A tryptophan near the C-terminus marks the site that this antibody Fv is modelled to cover on its target, a tail fiber assembly protein from Enterobacterales. All structures and binding outcomes here are predictions, and none has been tested by experiment.

Target: MLTLKNINTYKPEYYDLMPPCLYLQTEDGKDWYYHRLKFQADTLKICYDSDNVIRMASYNAEYICPPSGCSVSEVAPDEVPVGFNDLGDWIFDGAGIVARVYTAEELIAQAEALRAKLLAQATTALAPLQDAIDLDLATDAERTSLDAWKTFRVLLNRLDISTAPDIEWPVKPGRALLDGKA

Starting design: VH: QVQLQQSGPRLVRPSQTLSLTCAISGDGIDDYMDYWSWIRQSPSRGLEWLGRTLVNSKFSDDYAVSVKSRITVNPDTSRNQFTLQLNSVTPEDTALYYCARQPSFLSPLRHALQYWGQGTLVTVSS VL: QSALTQPASVSGSPGQSITISCTGTSSDIGGNDYVSWYQQHPDKAPKVLLYEVSKRPSGVSSRFSGSKSGNTASLTISGLQAEDQADYHCSSFTSNGSFVFGGGTKLTVL

The predicted pose of the binder on its target:
């Protein structure tokens, strides 16, 4: 199994005669574009940072764009864990792919991002409902839906994010209320 | 209140495909980063986790080694449901099948099966 | 051949305490604290009793408690009641992202 370690930008010897692009080499001087062709066709290529966190993965090495300071390894398809993703939840320990253990600070940041996303969704859902109220056009179902989304937003703002990952997320308003059938 | 309601045939012939559906009410299948699982139960094997799906995952869904070559779990966001397909069944696949919710990793029960469907007994017999 | 080993049956009288063991390996029970317990009454789906070894979801009685030592997790039911008669399953969420279960324990309340 091939590993290309600690890839950084460099200027090849004949740079002035070569196409104008970003050239990458490993810490031991192997050109990335040449050596990526040596990965096996059926393996998963994983790109991981200096903390060993997997940030990109593809079965096609051409789709891997390693940032400076990252490494790329290949893993047999039968050694890829159940639940694997390239969203930052997994690390490469030098022998295999294992689950990442997040710090408390990282978990709090992830919880804050989720709350911000949910608050934005609530604001988007509320806007047309509030317009209907303001124009005296709201149905009883729209009034109920408005109250449900406002309550959801209040509960989101009251969450204690510092307890991540042990957060009791409020239930998003039901789809039946959004259909206007109440 | 999140509820999981299962449906599908109760008798399947050997070599055919077992197909079950789990409909979700009270929540959206993609509202959070939840995993949606299938589990089966038989007298000889007890509870056996089969696999799970995460909506919009770039990679293959997660399957138990024992069924990996035969199983597919598919989400359907438009119908707020997910399905189990198990190919080439044998009488050893006779079991009570459950769907279940595994909450997001930012939730207390993130490594547990929080809510379960009512179960569907599937018999594989000729 | 469940991955985790539980006794096939246990019994107790009302008011007593009983303990159900669940033994695995360093790759499941011993590898992390992602151990859960499920109660299953006849003809019903399992219901989560405990998660992360000893934590109770909202609505689960404090009579149910859990612990872990090495590769063995334990469920303890204090003040045993007739409605506790059920099957009990342990589970581990493994470091490779899958669930494994014990063979289940039938609790009889005499």
């Amino acid at each position: 199994m091939l590993t290309l370690k600690n890839i950084n930008t460099y200027k090849p010897e004949y740079y002035d005669l070569m196409p104008p692009c970003l050239y990458l080499q490993t810490e031991d001087g192997k050109d990335w574009y040449y050596h990526r062709l040596k990965f096996q066709a059926d393996t998963l290529k994983i790109c991981y940072d200096s903390d060993n966190v997997i940030r990109m993965a593809s079965y096609n090495a051409e789709y891997i764009c390693p940032p400076s300071g990252c490494s790329v390894s290949e893993v047999a398809p039968d050694e890829v864990p159940v639940g694997f993703n390239d969203l930052g939840d997994w690390i490469f320990d030098g022998a295999g792919i294992v689950a990442r253990v997040y710090t408390a600070e990282e978990l709090i940041a992830q919880a804050e991002a989720l709350r911000a996303k949910l608050l934005a969704q609530a604001t988007t859902a509320l806007a047309p409902l509030q317009d209907a109220i303001d124009l005296d056009l709201a149905t009883d179902a729209e009034r109920t839906s408005l109250d449900a989304w406002k309550t959801f937003r209040v509960l989101l703002n009251r969450l204690d994010i510092s307890t991540a990952p042990d957060i009791e997320w409020p239930v998003k308003p039901g789809r039946a209320l959004l259909d206007g059938k109440a | 209140q999140v509820q999981l309601q299962q449906s599908g045939p109760r008798l399947v012939r050997p070599s055919q495909t077992l197909s079950l559906t789990c409909a979700i009410s009270g929540d959206g299948i993609d509202d959070y980063m939840d995993y949606w699982s299938w589990i089966r139960q038989s007298p000889s094997r007890g509870l056996e986790w089969l696999g799970r799906t995460l909506v919009n995952s770039k990679f293959s869904d997660d399957y138990a080694v024992s069924v990996k070559s035969r199983i597919t779990v598919n989400p359907d966001t438009s119908r707020n449901q997910f399905t189990l397909q198990l190919n080439s069944v044998t009488p050893e696949d006779t079991a009570l099948y459950y769907c279940a919710r595994q909450p997001s990793f930012l939730s207390p029960l993130r490594h547990a099966l929080q809510y379960w469907g009512q179960g569907t007994l599937v018999t594989v017999s000729s | 051949q469940s991955a985790l080993t539980q006794p096939a049956s246990v019994s107790g009288s009302p008011g007593q305490s009983i303990t159900i063991s669940c033994t695995g390996t360093s790759s499941d029970i011993g590898g992390n604290d992602y151990v859960s317990w499920y109660q299953q009454h006849p003809d019903k789906a399992p219901k989560v009793l405990l998660y992360e070894v000893s934590k109770r979801p909202s609505g689960v009685s404090s009579r149910f408690s859990g612990s872990k030592s090495g590769n063995t997790a334990s469920l303890t039911i204090s003040g045993l009641q007739a409605e506790d008669q059920a099957d009990y399953h342990c589970s581990s969420f493994t470091s490779n992202g899958s669930f494994v279960f014990g063979g289940g324990t039938k609790l009889t309340v005499l």

H: and L: mark the antibody's heavy and light chains, each numbered sequentially, and residues without a prefix belong to the target. At the start, CDR-H1 and CDR-H3 meet around the tryptophan, W169, while CDR-H2 lies along F84, N85 and D86. Each variant is made from and compared with the parent sequence, meaning the best design so far.

## H:F59→M, H:R110→K and L:G97→L

Q: H:F59 rests against A57, F84, N85 and D86, H:R110 touches P165 and forms a salt bridge with D166, and L:G97 grazes V82. Are H:F59→M, H:R110→K and L:G97→L tolerated without loss of affinity?

A: No, predicted affinity falls, and the parent sequence stays. The variant cannot be placed reliably on the target, so its contacts cannot show which replacement is responsible.

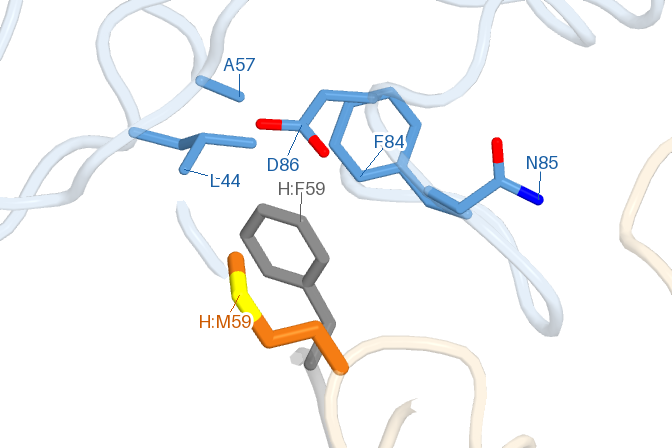
H:F59→M is laid onto the parent's pose, with the old side chain gray, the new one orange and target residues L44, A57, F84, N85 and D86 blue. These views use one predicted model apiece and draw its polar contacts as dashes; the text counts only contacts that most of the models share.

## H:N56→K

Q: H:N56, in CDR-H2, has no lasting contact with the target. Does H:N56→K gain or lose affinity?

A: Neither; computed affinity is about the same, and the replacement is not kept. Lysine finds no steady partner either, which probably explains why the added charge matters little.

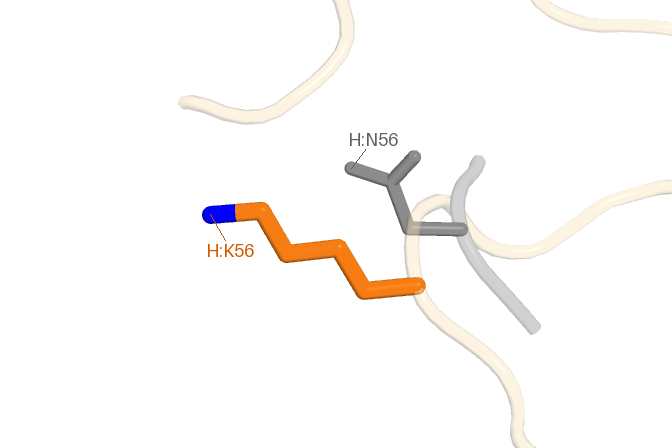
H:N56→K is shown with no target residue close enough to draw.

## H:Y35→S

Q: H:Y35, in CDR-H1, only brushes G83 and N85. What is the expected outcome of H:Y35→S?

A: Binding is likely impaired, and the variant is dropped. It has no dependable pose. Such light contacts hardly explain the loss, though the ring may help support the antibody's own loops.

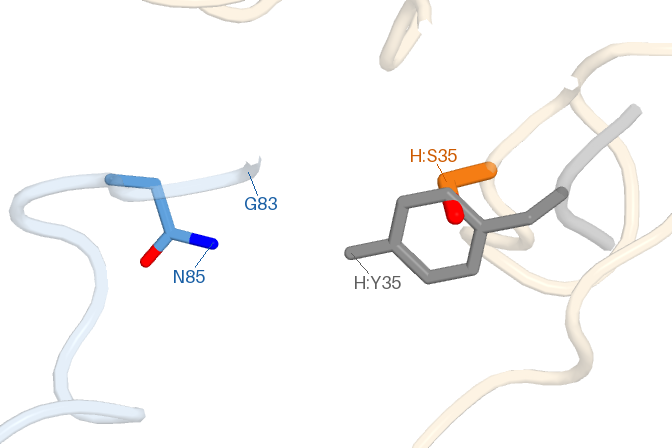
H:Y35→S is shown beside G83 and N85.

## H:G28→P and H:F105→I

Q: H:G28 grazes R175, while H:F105, in CDR-H3, leans on the helix residues L107 and Q110. Are H:G28→P and H:F105→I tolerated?

A: No, modelled affinity drops, and both are discarded. No reliable pose emerges. Proline may restrict CDR-H1, or branched isoleucine may fit the helix poorly, but the effects cannot be separated.

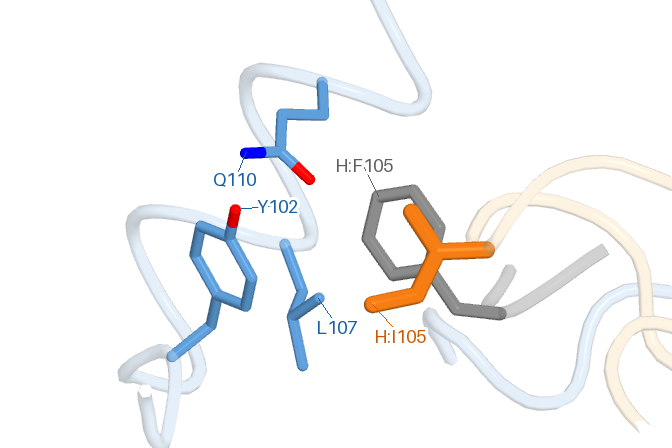
H:F105→I is shown with Y102, L107 and Q110.

## H:N56→K, H:F59→L and H:F105→R

Q: H:N56 has no steady partner, H:F59 covers A57 and F84 through D86, and H:F105 meets L107 and Q110. Does combining H:N56→K, H:F59→L and H:F105→R gain or lose affinity?

A: It gains predicted affinity, and this variant becomes the parent sequence. H:R105 forms a salt bridge with D89 and a hydrogen bond with Q110, H:L59 retains contact with F84 and N85, and H:K56 sits near the like-charged K117. Arginine's polar partners offer a plausible reason, especially as H:N56→K alone is neutral, but no single replacement can take the credit.

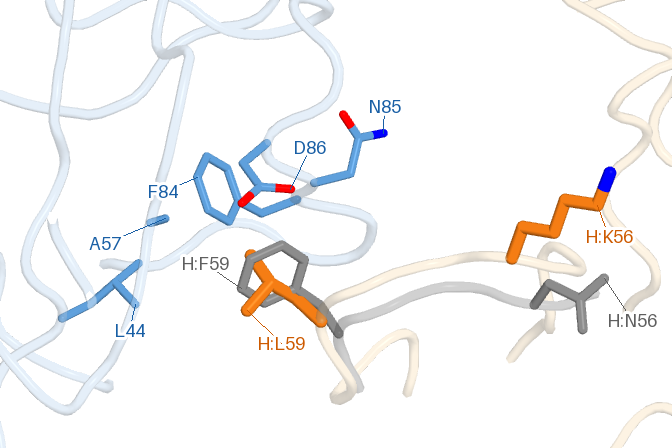
H:F59→L and H:N56→K are shown with L44, A57, F84, N85 and D86.

## L:N96→G

Q: L:N96, in CDR-L3, now only skims V82. How is L:N96→G expected to affect binding?

A: It is likely comparable, and the parent sequence stays. Glycine skims V82 too, suggesting that the asparagine side chain contributes little.

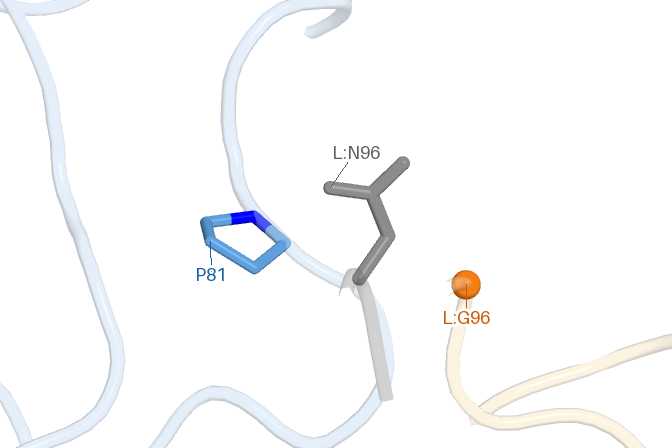
L:N96→G is shown near P81.

## H:L106→Y and L:G97→S

Q: H:L106 nestles among Q110, A111, L114 and W169, with its backbone hydrogen-bonded to W169, while L:G97 grazes V82. Are H:L106→Y and L:G97→S tolerated?

A: No, predicted affinity falls sharply, and neither is kept. Tyrosine retains the backbone bond but stops pressing against A111 and W169. The pose shifts, and H:Y32 loses its contacts with W169 and P170. A new bond from L:S97 to the V82 backbone and other light-chain gains do not compensate. The ring may be too bulky for leucine's niche, although it is not tested alone.

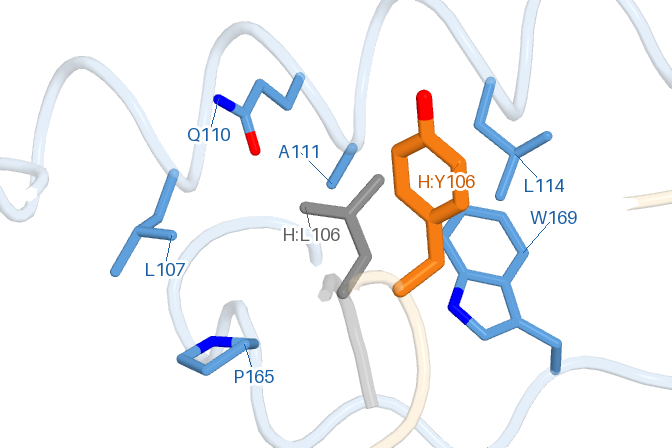
H:L106→Y is shown among L107, Q110, A111, L114, P165 and W169.

## H:Y32→F

Q: H:Y32, in CDR-H1, lies against L114, L118 and W169 and hydrogen-bonds to the P170 backbone. Does H:Y32→F gain or lose affinity?

A: It gains computed affinity and is carried forward. Phenylalanine gives up the hydrogen bond but keeps the same hydrophobic neighbors. H:V2 and H:D27 now reach V171, and H:D27 bonds to the K172 backbone, while H:D62 loses its bond to G83 and the H:L106 side chain eases off W169. The hydroxyl may cost more to bury than its bond repays, and removing it may let CDR-H1 settle more closely.

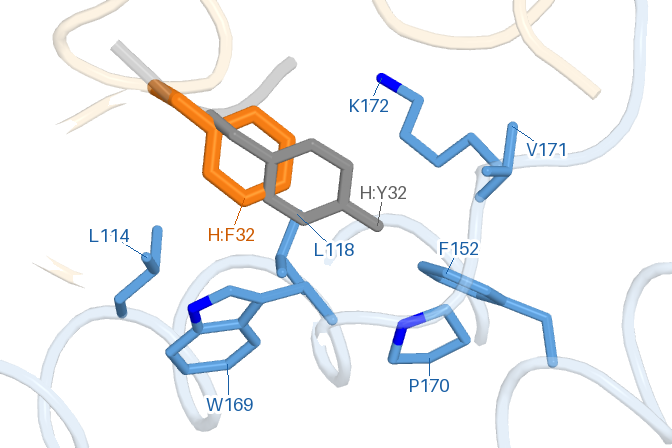
H:Y32→F is shown with L114, L118, F152 and W169 through K172.

## H:F32→Y, H:K56→G and H:L59→P

Q: H:F32 contacts L114, L118 and W169, H:K56 is near K117, and H:L59 now touches the target's A57, Y59, F84 and D86. What is expected from H:F32→Y, H:K56→G and H:L59→P?

A: Binding is likely impaired, so the parent sequence stays. The P170 bond returns, but the pose moves, H:V2 and H:D27 lose their hold, and neither H:G56 nor H:P59 steadily contacts the target. Undoing the favorable phenylalanine and losing leucine's packing may both contribute.

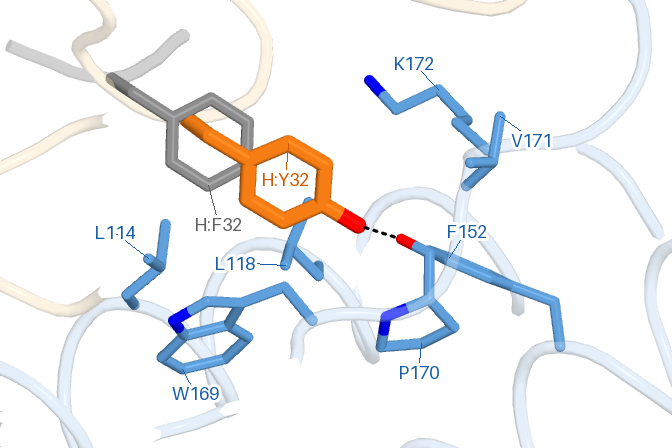
H:F32→Y is shown with L114, L118, F152 and W169 through K172.

## H:L54→F and H:S107→R

Q: H:L54, in CDR-H2, has no persistent target contact, and H:S107 bonds to P165 backbone to backbone. Are H:L54→F and H:S107→R tolerated?

A: Yes, predicted affinity even improves, and both enter the parent sequence. H:F54 reaches L87, while H:R107 preserves the P165 bond, which needs no particular side chain. H:R110 gains a bond to the P165 backbone, and L:S58 loses one to E168. The added hydrophobic contact is a plausible benefit, but neither replacement is isolated.

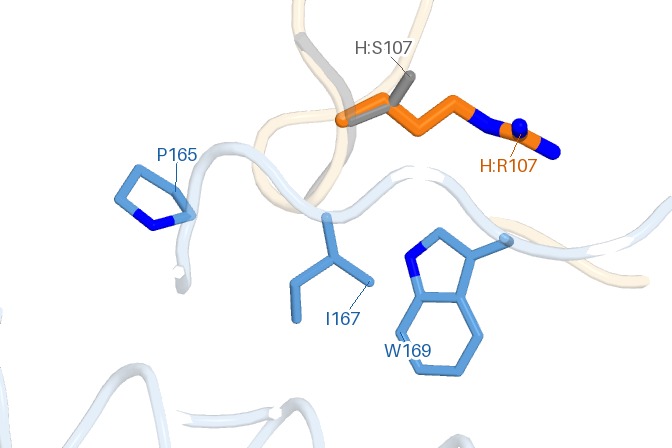
H:S107→R is shown with P165, I167 and W169.

## H:F32→Y and H:L59→F

Q: H:F32 sits against L114, L118 and W169, and H:L59 against A57, Y59, F84 and D86. Does restoring the starting residues with H:F32→Y and H:L59→F gain or lose affinity?

A: It loses modelled affinity and is set aside. Tyrosine regains the P170 bond, and H:F59 reaches L44 and N85 but leaves D86. H:D62 picks up V82 and G83, while H:S60 loses hydrogen bonds to the G83 and F84 backbone. The hydroxyl alone could explain the result, so the effect of H:F59 remains uncertain.

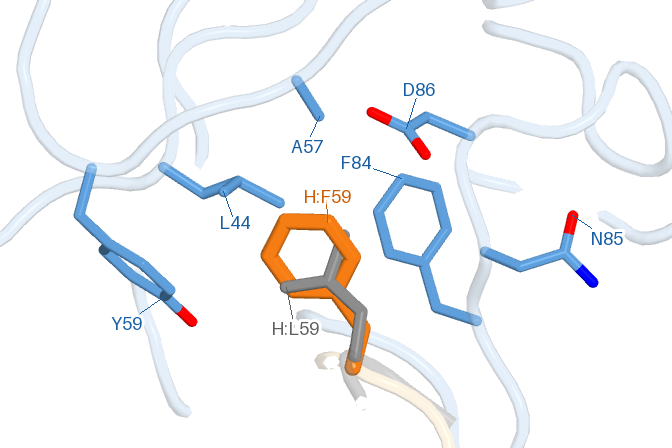
H:L59→F is shown with the target's L44, A57, Y59, F84, N85 and D86.

## H:D27→E and H:L106→K

Q: H:D27 touches V171 and bonds to the K172 backbone. H:L106 contacts Q110, A111 and P165 and bonds through its backbone to W169. What is the expected outcome of H:D27→E with H:L106→K?

A: Binding is likely severely impaired, and both are rejected. The longer H:E27 merely brushes K172, and H:K106 trades leucine's contacts for a salt bridge with D89. H:V2, H:D31 and H:F32 also lose packing. Either replacement could be responsible, but the new charge pair apparently cannot make up for the lost fit.

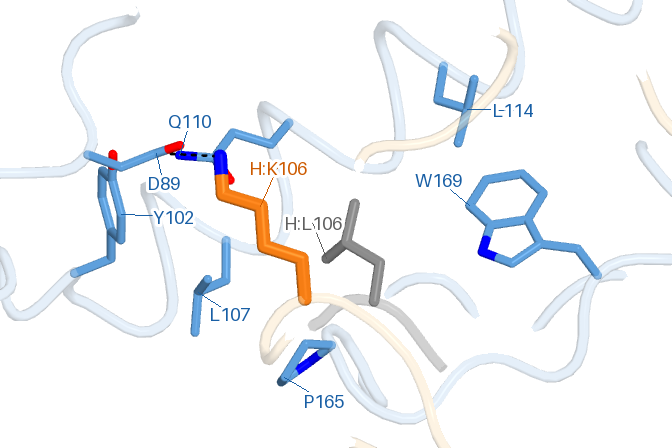
H:L106→K is shown with D89, Y102, L107, Q110, L114, P165 and W169.

## H:D31→Q

Q: H:D31, in CDR-H1, lies against K172 and forms a salt bridge with it. Is H:D31→Q tolerated?

A: No, computed affinity declines, and aspartate stays. Glutamine touches L118 and K172 and hydrogen-bonds to the lysine, while H:R110 loses its bond to P165. A neutral amide seems a poor substitute for a negative charge here.

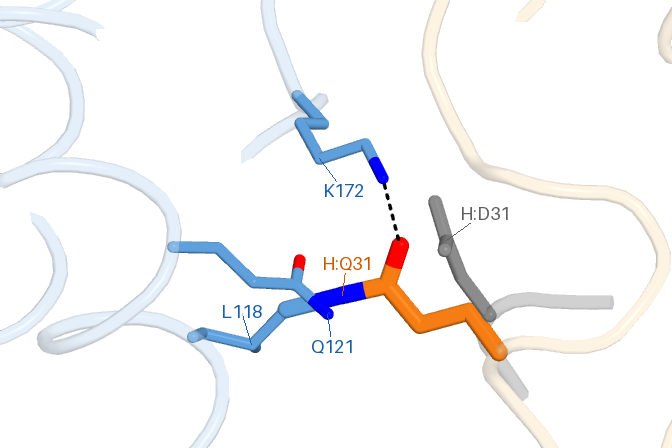
H:D31→Q is shown with L118, Q121 and K172.

## H:D27→Y

Q: H:D27 rests on V171 and hydrogen-bonds to the K172 backbone. Does H:D27→Y gain or lose affinity?

A: It loses predicted affinity and is not kept. Tyrosine still touches V171 but lacks the K172 bond. H:V2 leaves V171 and H:S57 leaves L87, although L:K55 gains a salt bridge with D166. A short hydrogen-bond acceptor probably suits this stretch of backbone better than a large ring does.

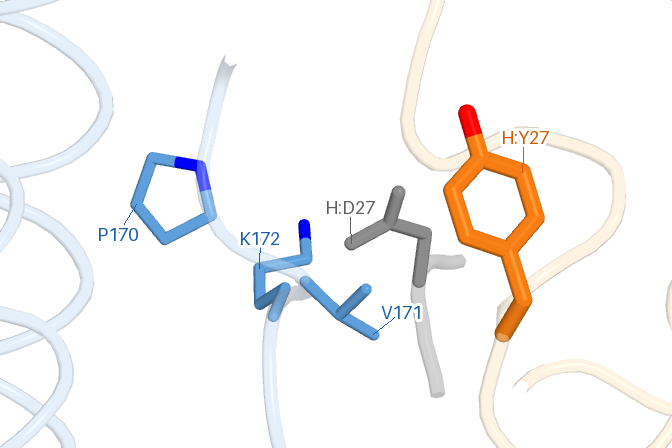
H:D27→Y is shown with P170, V171 and K172.

## H:D27→R

Q: Given the same aspartate contacts with V171 and K172, what is expected from H:D27→R?

A: Binding is likely much weaker, and the parent sequence stays. With no trustworthy pose, the cause is uncertain, but a long, positive side chain may be unwelcome beside K172 and cannot accept a hydrogen bond as aspartate can.

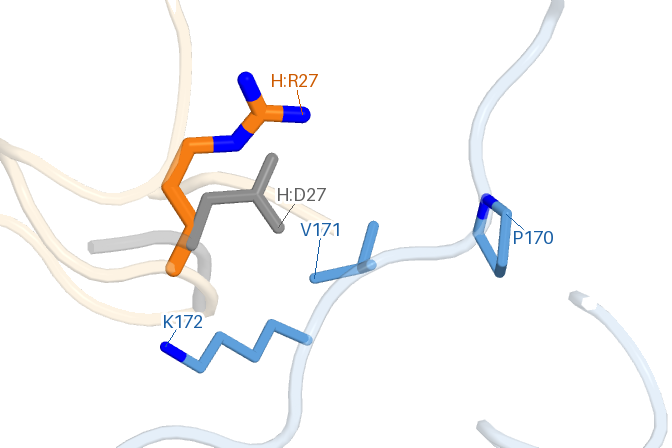
H:D27→R is laid onto the parent's pose beside P170, V171 and K172.

## H:R105→P

Q: H:R105 pairs with D89 and hydrogen-bonds to Q110. Is H:R105→P tolerated?

A: No, modelled affinity drops steeply, and arginine stays. Proline loses both interactions and only grazes P165. Contacts of H:L106 with A111, H:S57 with L87 and H:S60 with G83 also disappear. This supports a role for arginine's polar contacts, though proline may also distort CDR-H3.

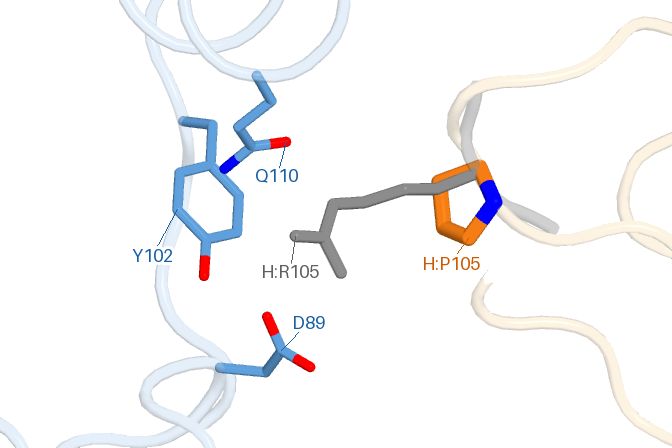
H:R105→P is shown with D89, Y102 and Q110.

## H:G28→Y, H:S60→F and H:P108→V

Q: H:G28 skims K172, H:S60 hydrogen-bonds to the backbone of G83 and F84, and H:P108 lies against D166 and E168. Does combining H:G28→Y, H:S60→F and H:P108→V gain or lose affinity?

A: It loses a great deal of predicted affinity and is discarded. No reliable pose is available to explain why. Large rings may crowd positions suited to small residues, and removing proline may loosen CDR-H3.

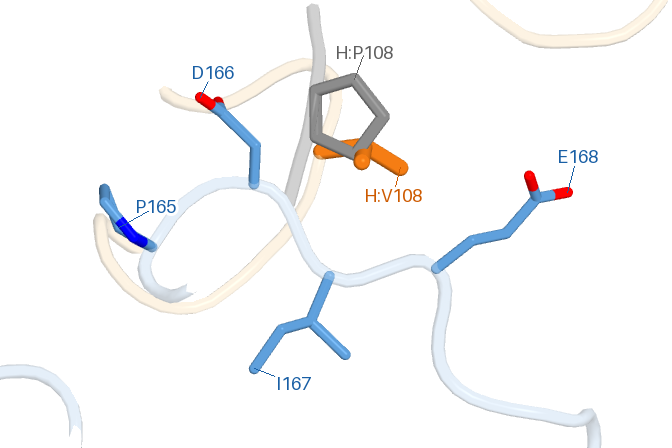
H:P108→V is shown with P165, D166, I167 and E168.

## What this target wants

The best design carries H:Y32→F, H:L54→F, H:N56→K, H:F59→L, H:F105→R and H:S107→R. It is predicted to bind far better than the starting design, with a confidently modelled interface.

Final design: VH: QVQLQQSGPRLVRPSQTLSLTCAISGDGIDDFMDYWSWIRQSPSRGLEWLGRTFVKSKLSDDYAVSVKSRITVNPDTSRNQFTLQLNSVTPEDTALYYCARQPSRLRPLRHALQYWGQGTLVTVSS VL: QSALTQPASVSGSPGQSITISCTGTSSDIGGNDYVSWYQQHPDKAPKVLLYEVSKRPSGVSSRFSGSKSGNTASLTISGLQAEDQADYHCSSFTSNGSFVFGGGTKLTVL

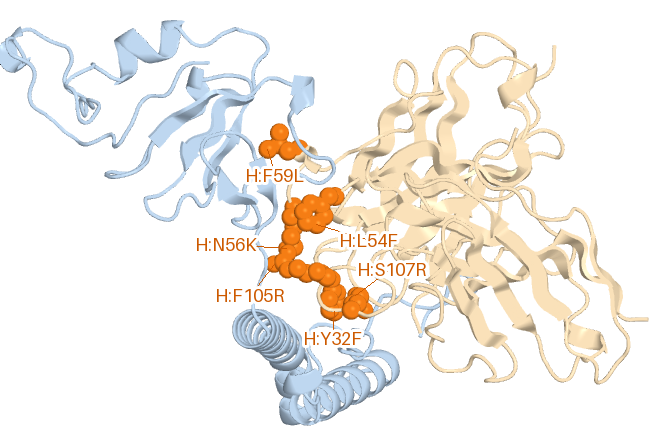
The whole final complex is shown with the target pale blue, the antibody pale orange and side chains that differ from the start as orange spheres.

The predictions favor an interface carried by the heavy chain. The clearest evidence, from single replacements, concerns CDR-H1: a ring without a hydroxyl at H:32 against L114, L118 and W169, a negative charge at H:31 for K172, and a short aspartate at H:27 for the K172 backbone.

In CDR-H3, they favor arginine at H:105 facing D89 and Q110, and a compact hydrophobic leucine at H:106, with H:R107, H:P108 and H:R110 following the loop from P165 to E168. In CDR-H2, they favor hydrophobic side chains at H:54 and H:59, against L87 and the F84 patch, and a small hydrogen-bonding serine at H:60. Apart from H:105, these preferences rest on combined replacements and are less certain.

The predictions argue against tyrosine or arginine at H:27, glutamine at H:31, serine at H:35, proline at H:105 and, probably, bulky or charged residues at H:106. Here an extra hydrogen bond or salt bridge does not ensure better predicted binding, particularly when neighboring contacts are lost along the way.